# Minibinder design against a pyridoxamine 5'-phosphate oxidase family protein

The target was a pyridoxamine 5'-phosphate oxidase family protein from a Gemmatimonadota bacterium.

Target sequence: MPAAKGSVGGTTWQETAPPKDGPQMERIWAARTGDVTFRELSRDEIEAMLLRNRVGRLAFSLHDRVDMQPLHYIYERGWLYGRTSEGDKITALKHNQWVAFEVDEVTDLFDWRSIVIHGSFWIMHPLGSPRAGELWTKAAELVSKIVPGALTDTDPVAFRQTIFRIAVSDVRGREAKMKPVQRNDS

Starting binder sequence: SDWLEDYAEEAEELAEEADDLEDIVDAINYIQFVLRVAKNSEDPEKFAEKIRALRKALKALKKKAKEMS

Predicted starting complex, target first:
């Protein structure tokens, strides 16, 4: 019977965090941000954002733990493609292919966009059926474009990496934006 | 859900060509993913015939995988 989790388990960090919804904190935020809007992104805005970004954060589970890793990706119509050399990460996803993936653009406290994707993580294999080989070849070509002009045959890390893709099950995007300042200086 | 038809077509192609156990298992898992997405889509009846075809392919792949294991 382990007694090891008495004082360590989560309570200290939770108890020292500032109150999230205290009335005073809400008034302070409201006074500083009086003209901020929050909205959901349209599907077209989400796709445009996925296309222009190359970095996101993969969230996955390994037994009782949740981990999060930054990854380079490239988006093409319903798929996120990337490369990884993380053996432990690959092993974890073979047991549970469901993942979340987040992409954001943050300029300021109330000037940002964030997309959360839920989907399924797939390791792509270069050998196998002719169709699997074709998909791998297309994925490899896409992945080579993640860093324009940077991927070369002289990169020793490239030959050790596994190509993956994420099939998108659902996606939601949110935006925070400061309203335009109204000018009454006439 | 906007990508469901594309996912379904790919799943059928992979299922038709899956020959070794690893590819068969991958195709099984991918079909199951596509069926899950279709079940939760805004208009599941739009894809009813494709769903039926995928369920048939899934059953055949599971039988093949069992015979090989």
């Amino acid at each position: 019977m382990p007694a090891a989790k008495g004082s360590v388990g989560g309570t200290t960090w939770q108890e020292t965090a500032p109150p999230k919804d205290g009335p005073q904190m809400e008034r302070i935020w409201a006074a500083r941000t009086g003209d901020v809007t929050f909205r959901e992104l349209s599907r077209d805005e989400i796709e445009a954002m996925l296309l222009r970004n190359r970095v996101g954060r993969l969230a996955f589970s390994l037994h009782d733990r949740v981990d999060m890793q930054p990854l380079h990706y490239i988006y093409e119509r319903g798929w996120l493609y990337g490369r990884t050399s993380e053996g432990d990460k690959i092993t974890a996803l073979k047991h549970n292919q469901w993942v979340a993936f987040e992409v954001d653009e943050v300029t300021d406290l109330f000037d940002w966009r964030s997309i959360v994707i839920h989907g399924s993580f797939w390791i792509m294999h270069p050998l196998g059926s002719p169709r699997a080989g074709e998909l791998w070849t297309k994925a490899a070509e896409l992945v080579s474009k993640i860093v324009p002009g940077a991927l070369t045959d002289t990169d020793p890390v490239a030959f050790r990496q596994t190509i993956f893709r994420i099939a998108v099950s659902d996606v939601r995007g949110r935006e925070a934006k400061m309203k335009p300042v109204q000018r009454n200086d006439s | 859900s906007d990508w469901l038809e594309d996912y379904a077509e790919e799943a059928e192609e992979l299922a038709e060509e899956a020959d070794d156990l690893e590819d068969i298992v991958d195709a099984i898992n991918y079909i199951q993913f596509v069926l899950r997405v279709a079940k939760n889509s805004e208009d599941p009846e739009k894809f009813a015939e494709k769903i039926r075809a995928l369920r048939k392919a899934l059953k055949a792949l599971k039988k093949k995988a069992k015979e090989m294991s």

All structures and binding effects described here were predicted computationally, and none was measured in an experiment.

## Candidate 1: p.Tyr7Glu/p.Phe33Tyr

The pair p.Tyr7Glu/p.Phe33Tyr was predicted to be very harmful. In the parent sequence, Tyr7 of the binder's first helix lay against target Gly78, Trp79 and Ala167 and hydrogen-bonded to the backbone of Gly78 and Val168. Phe33, in the second helix, covered target Trp98, Ser120, Ala167 and Ser169. The variant could not be placed reliably. Either a charge at position 7 or an added hydroxyl at position 33 may have suited this largely nonpolar surface poorly.

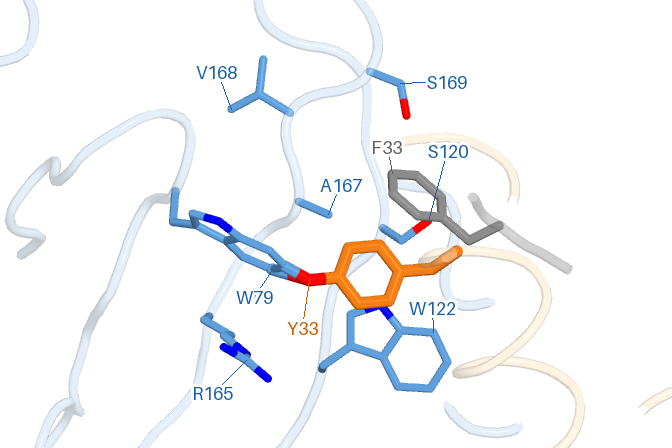
Close-up of p.Phe33Tyr near target Trp79, Ser120, Trp122, Ala167 and Ser169, with the old side chain gray, the new one orange and target residues blue. Throughout, dashed lines are the polar contacts of just the one model drawn; the description keeps to bonds found in a majority of the models.

## Candidate 2: p.Arg36Val

A large predicted loss followed p.Arg36Val. Binder Arg36, in the second helix, had rested against target Trp98, an arrangement that suits arginine's long chain and flat, charged tip. With valine, no dependable binding arrangement emerged. Its short, branched side chain may have been unable to reach the indole ring.

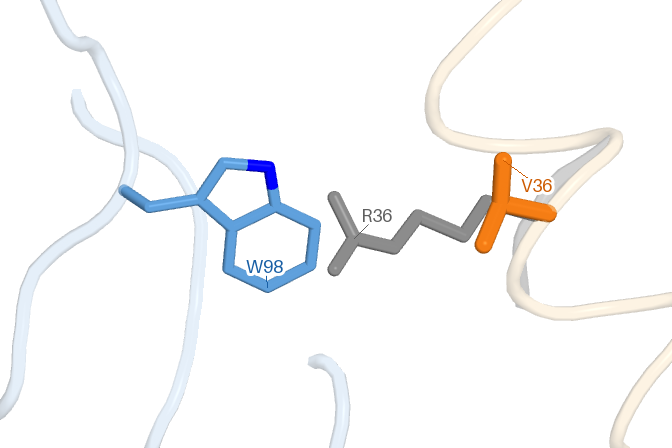
The p.Arg36Val substitution beside target Trp98, with the variant overlaid on the parent's pose.

## Candidate 3: p.Glu10Lys

Predicted affinity decreased sharply with p.Glu10Lys. Glu10, in the binder's first helix, had formed a salt bridge with target Arg165 and touched Leu135. The variant's position on the target was uncertain, but the charge reversal probably replaced attraction to Arg165 with repulsion.

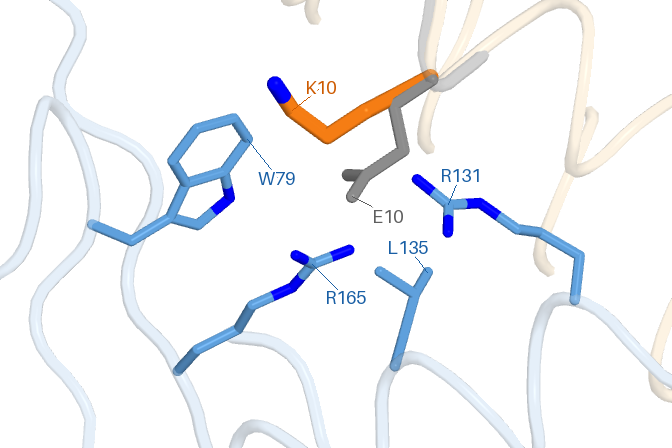
The p.Glu10Lys substitution near target Arg131, Leu135 and Arg165, superimposed on the parent's pose.

## Candidate 4: p.Phe33His

The p.Phe33His variant was a poorer predicted binder than the parent sequence. It had no well-defined pose, whereas phenylalanine had sat across the target's strands at Trp98, Ser120, Ala167 and Ser169. Histidine kept a flat ring, but a smaller and more polar one, suggesting that aromatic character alone was insufficient here.

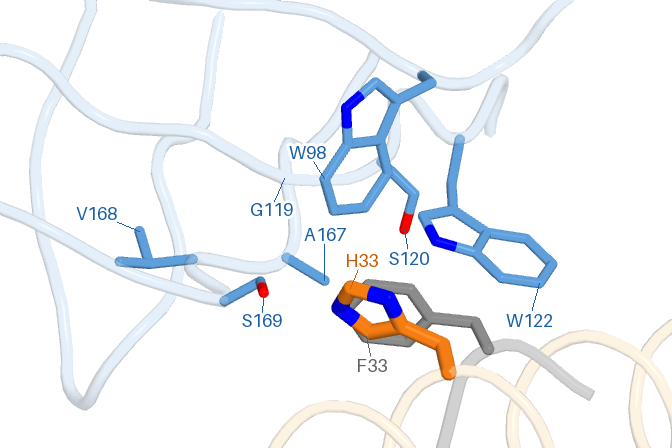
Close-up of p.Phe33His among target Trp98, Ser120, Ala167 and Ser169.

## Candidate 5: p.Arg36Tyr

The p.Arg36Tyr substitution was predicted to destabilize the complex, although less severely than valine at the same position. Tyrosine could in principle have taken over arginine's contact with target Trp98, but the modelled placement was too uncertain to show this. The starting design remained the parent sequence.

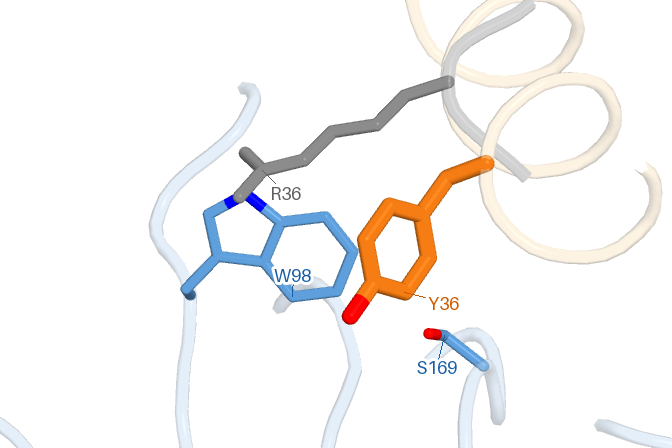
Close-up of p.Arg36Tyr with target Trp98 and Ser169.

## Candidate 6: p.Tyr30Phe

With p.Tyr30Phe, predicted affinity increased greatly, and the variant became the parent sequence. Tyr30, in the binder's second helix, had contacted target Trp122, while phenylalanine engaged both Trp122 and Trp79. Removing the hydroxyl probably let the ring settle against the tryptophans without burying a polar group.

Elsewhere, binder Glu17 gained a hydrogen bond to target Ser129, and binder Phe33 reached Val168. Binder Trp3 lost its hydrogen bond to target Glu47, and binder Leu14 lost contact with Arg131 and Leu135.

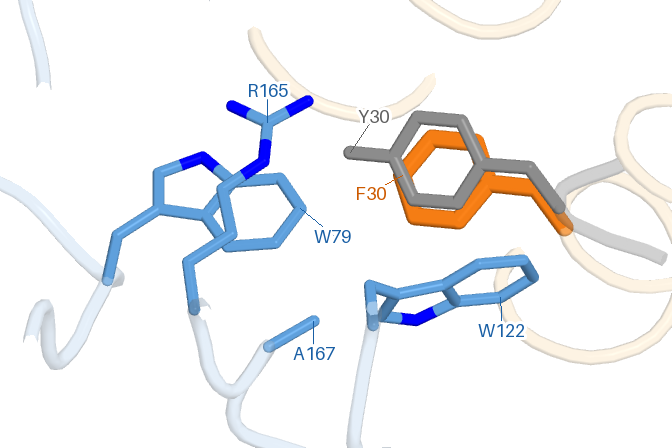
Close-up of p.Tyr30Phe with target Trp79, Trp122, Arg165 and Ala167.

## Candidate 7: p.Tyr7Ser/p.Glu13Trp

Together, p.Tyr7Ser/p.Glu13Trp gave a large predicted loss, and no trustworthy model of the complex resulted. Serine lacked the ring that had lain against target Trp79 and was probably too short for Tyr7's hydrogen bonds to the target backbone. Tryptophan put a bulky group where Glu13, in the binder's first helix, had formed a salt bridge with target Arg131. The two effects could not be separated.

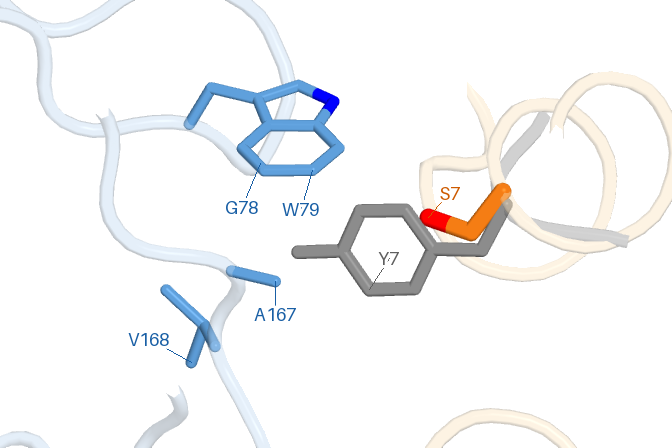
The p.Tyr7Ser substitution near target Gly78, Trp79, Ala167 and Val168, overlaid on the parent's pose.

## Candidate 8: p.Trp3Arg/p.Arg36Tyr

The combination p.Trp3Arg/p.Arg36Tyr was predicted to be helpful, and both substitutions were carried forward. Trp3, near the start of the binder's first helix, had touched target Arg43, Gly78 and Val168. Arginine gave up Arg43, kept the other contacts and added hydrogen bonds to the backbone of Val168 and Ser169, consistent with its ability to donate to carbonyl oxygens. Binder Tyr36 lay against target Trp98, as Arg36 had.

The new hydrogen bonds were a plausible source of the gain, since p.Arg36Tyr alone had been a predicted loss. That earlier parent lacked Phe30, however, and p.Trp3Arg was not tested alone, so neither substitution could be credited.

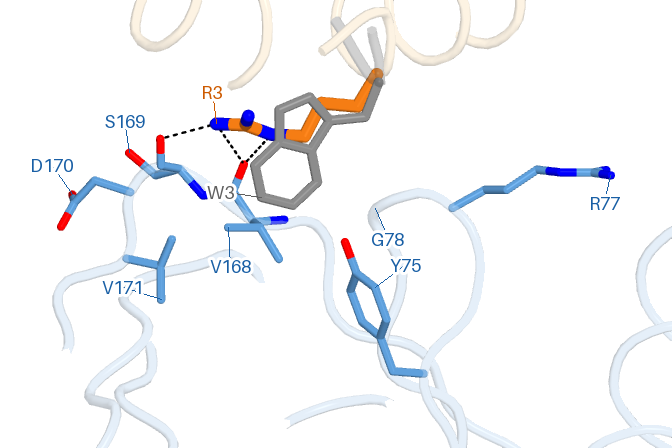
Close-up of p.Trp3Arg with target Arg77, Gly78, Val168, Ser169 and Asp170.

## Candidate 9: p.Glu13Ala

The p.Glu13Ala substitution was predicted to stabilize the complex and entered the parent sequence. Alanine still touched target Arg131 but could not keep the glutamate's salt bridge. Binder Glu17, one helical turn along, formed a salt bridge with that arginine instead. The smaller side chain may have eased crowding among neighboring acids and allowed a more favorable pairing.

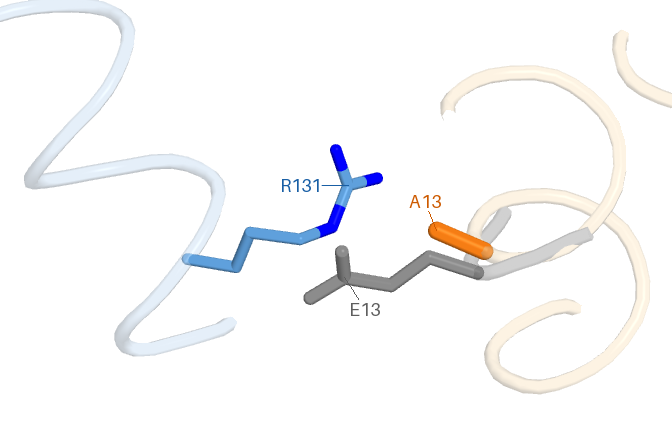
Close-up of p.Glu13Ala beside target Arg131.

## Candidate 10: p.Asp2Pro/p.Asn29Lys

The p.Asp2Pro/p.Asn29Lys pair was predicted to be harmless but offered no clear gain, and it was not kept. Binder position 2 had no consistent target contact with either residue. In the second helix, Lys29 preserved asparagine's contact with target Trp122 and added a hydrogen bond to the backbone of target Lys94. Meanwhile, binder Arg3 lost its hydrogen bond to the target's Ser169 backbone, which may have offset the addition.

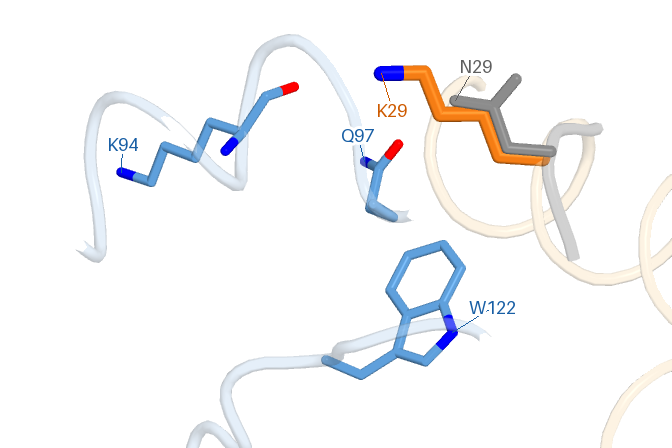
Close-up of p.Asn29Lys with target Lys94, Gln97 and Trp122.

## Candidate 11: p.Asp23Glu

Predicted affinity was essentially unchanged by p.Asp23Glu, and the parent sequence stood. Asp23, in the binder's second helix, had hydrogen-bonded to the backbone of target Ser129 in the starting design but no longer made a lasting contact. The longer glutamate kept the charge and found no steady partner either.

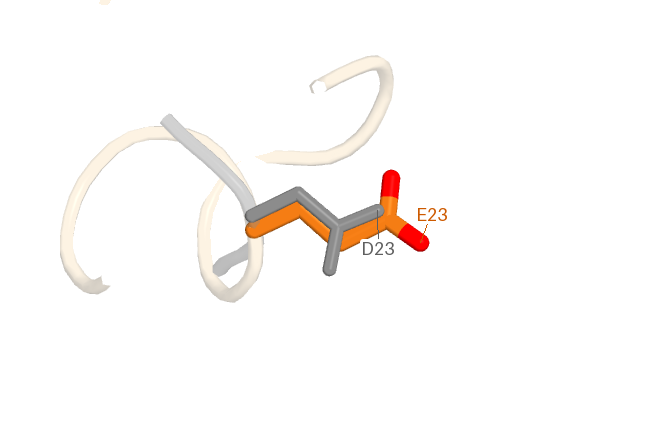
Close-up of p.Asp23Glu, with no target residue near enough to be drawn.

## Candidate 12: p.Glu17Ile

The p.Glu17Ile variant was a much poorer predicted binder. Glu17, late in the binder's first helix, had lain alongside target Arg131 and paired with its charge. Isoleucine lost both interactions and only grazed target Ser129. With position 13 now alanine, the salt bridge from Glu17 may have been especially hard to spare.

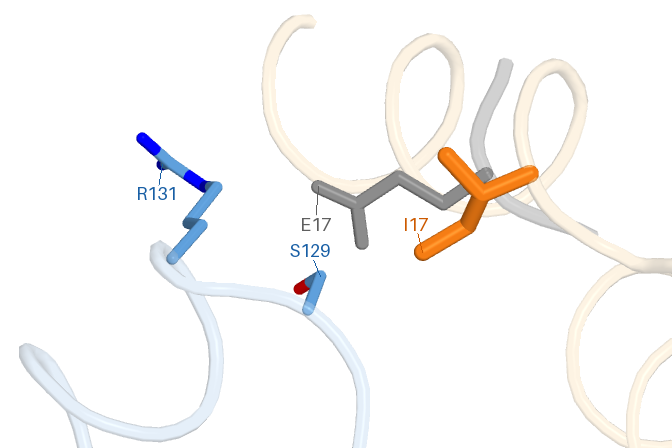
Close-up of p.Glu17Ile with target Ser129 and Arg131.

## Candidate 13: p.Asp19Glu

The p.Asp19Glu substitution was predicted to be neutral and was not adopted. Neither acid made a persistent target contact from this position, in the loop between the binder's first two helices. A hydrogen bond appeared between binder Asn29 and target Gln97, without an evident predicted benefit.

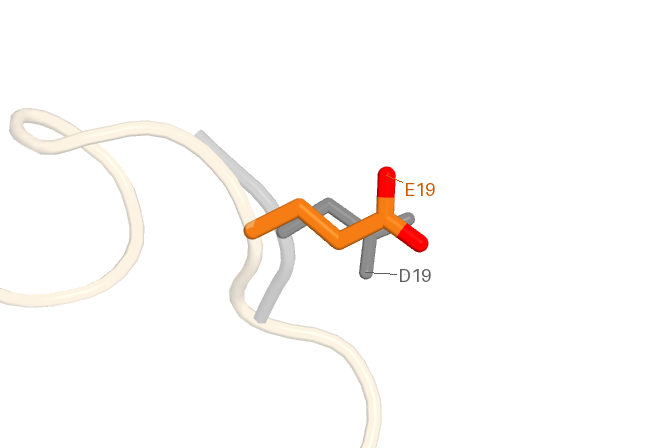
Close-up of p.Asp19Glu, with no target residue close enough to show.

## Candidate 14: p.Ala13Glu/p.Phe30Val

The p.Ala13Glu/p.Phe30Val pair was predicted to destabilize the complex severely, and the binder's placement became unreliable. Restoring glutamate beside target Arg131 undid the change from candidate 9. Candidate 8, however, had held a defined pose with Glu13 and differed from this variant only at position 30. That implicated valine, which was probably too small to span target Trp79 and Trp122 as phenylalanine had.

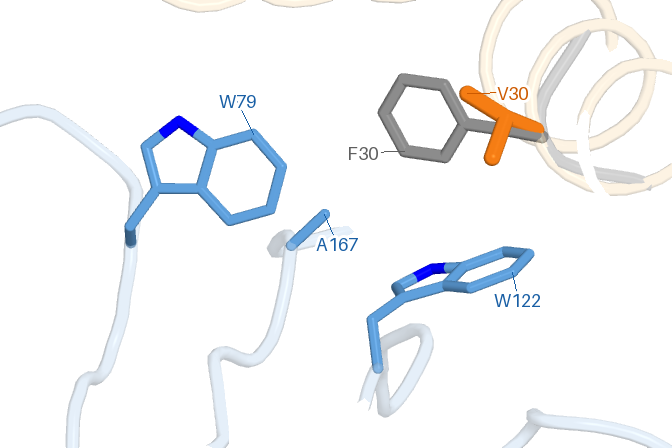
The p.Phe30Val substitution near target Trp79, Trp122 and Ala167, superimposed on the parent's pose.

## Candidate 15: p.Glu17Leu

Predicted affinity decreased steeply with p.Glu17Leu. Unlike isoleucine, leucine stayed against target Arg131, but it could not form the salt bridge. The large predicted loss with both hydrophobic residues suggested that binder position 17 needed its negative charge, and that simply touching the arginine was not enough.

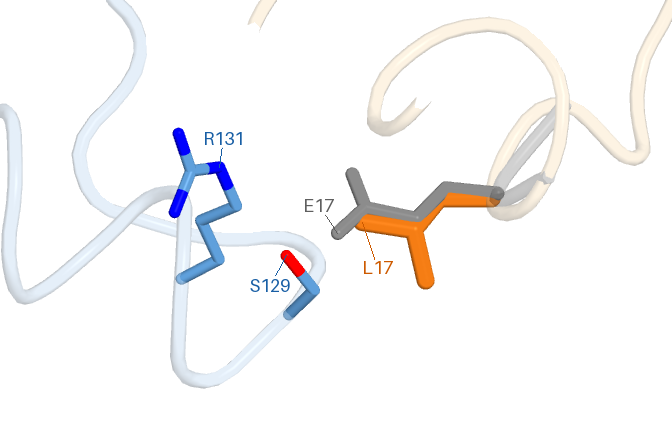
Close-up of p.Glu17Leu with target Ser129 and Arg131.

## Candidate 16: p.Asp26Val/p.Phe33Trp

The p.Asp26Val/p.Phe33Trp variant was predicted to be a far poorer binder than the parent sequence, and it yielded no credible pose. Asp26, in the binder's second helix, had touched target Trp122. Phe33 had occupied a patch formed by target Trp98, Gly119, Ser120, Ala167, Val168 and Ser169. Tryptophan may have been too large for that space, although valine at position 26 could also have contributed.

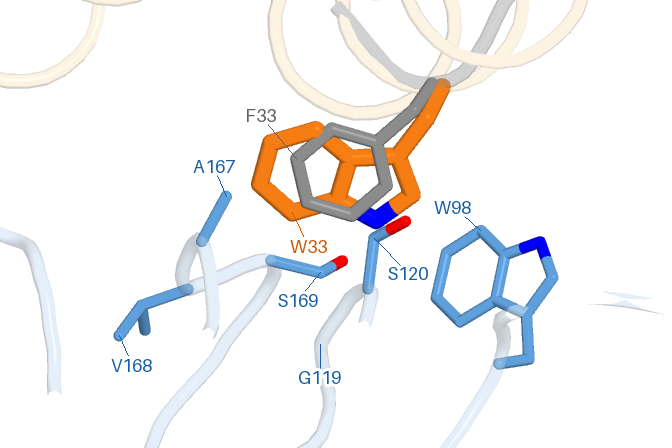
The p.Phe33Trp substitution among target Trp98, Gly119, Ser120, Ala167, Val168 and Ser169, overlaid on the parent's pose.

## Final design

Candidate 9 was the best overall, carrying p.Trp3Arg/p.Glu13Ala/p.Tyr30Phe/p.Arg36Tyr. It was a much better predicted binder than the starting design, and its interface was modelled with confidence.

Final binder sequence: SDRLEDYAEEAEALAEEADDLEDIVDAINFIQFVLYVAKNSEDPEKFAEKIRALRKALKALKKKAKEMS

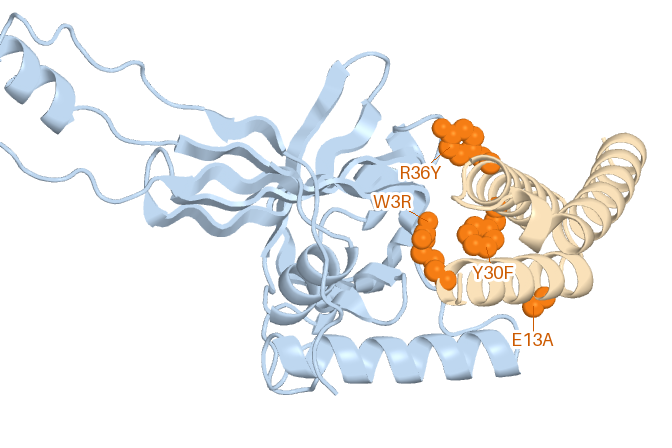
The whole final complex, with the target pale blue, the binder pale orange and side chains that differ from the start shown as orange spheres.

## What the predictions favored

Against the target's strands, the predictions favored phenylalanine at binder positions 30 and 33, the first meeting target Trp79 and Trp122 and the second covering the patch around Ser120 and Ala167. Position 30 disfavored both an added hydroxyl and the small valine. Every variant that replaced Phe33 was a predicted loss, although only histidine was tested alone. Nearby, binder Asp26 and Asn29 bordered target Trp122, and binder Val37 touched Ser169. Position 36 appeared to need a long or flat side chain against target Trp98, with valine disfavored and tyrosine retained only alongside Arg3 and Phe30.

Around target Gly78, Val168 and Ser169, the favored design used binder Tyr7 and Arg3 to hydrogen-bond to the backbone. Both variants lacking Tyr7 were large predicted losses, though each carried another substitution.

Opposite the target's arginines, the predictions favored well-placed acids: binder Glu10 paired with Arg131 and Arg165, and binder Glu17 with Arg131. Between them, a small alanine at position 13 was preferred to another glutamate. The changes to avoid on this face were a positive charge at position 10 and a hydrophobic residue at position 17.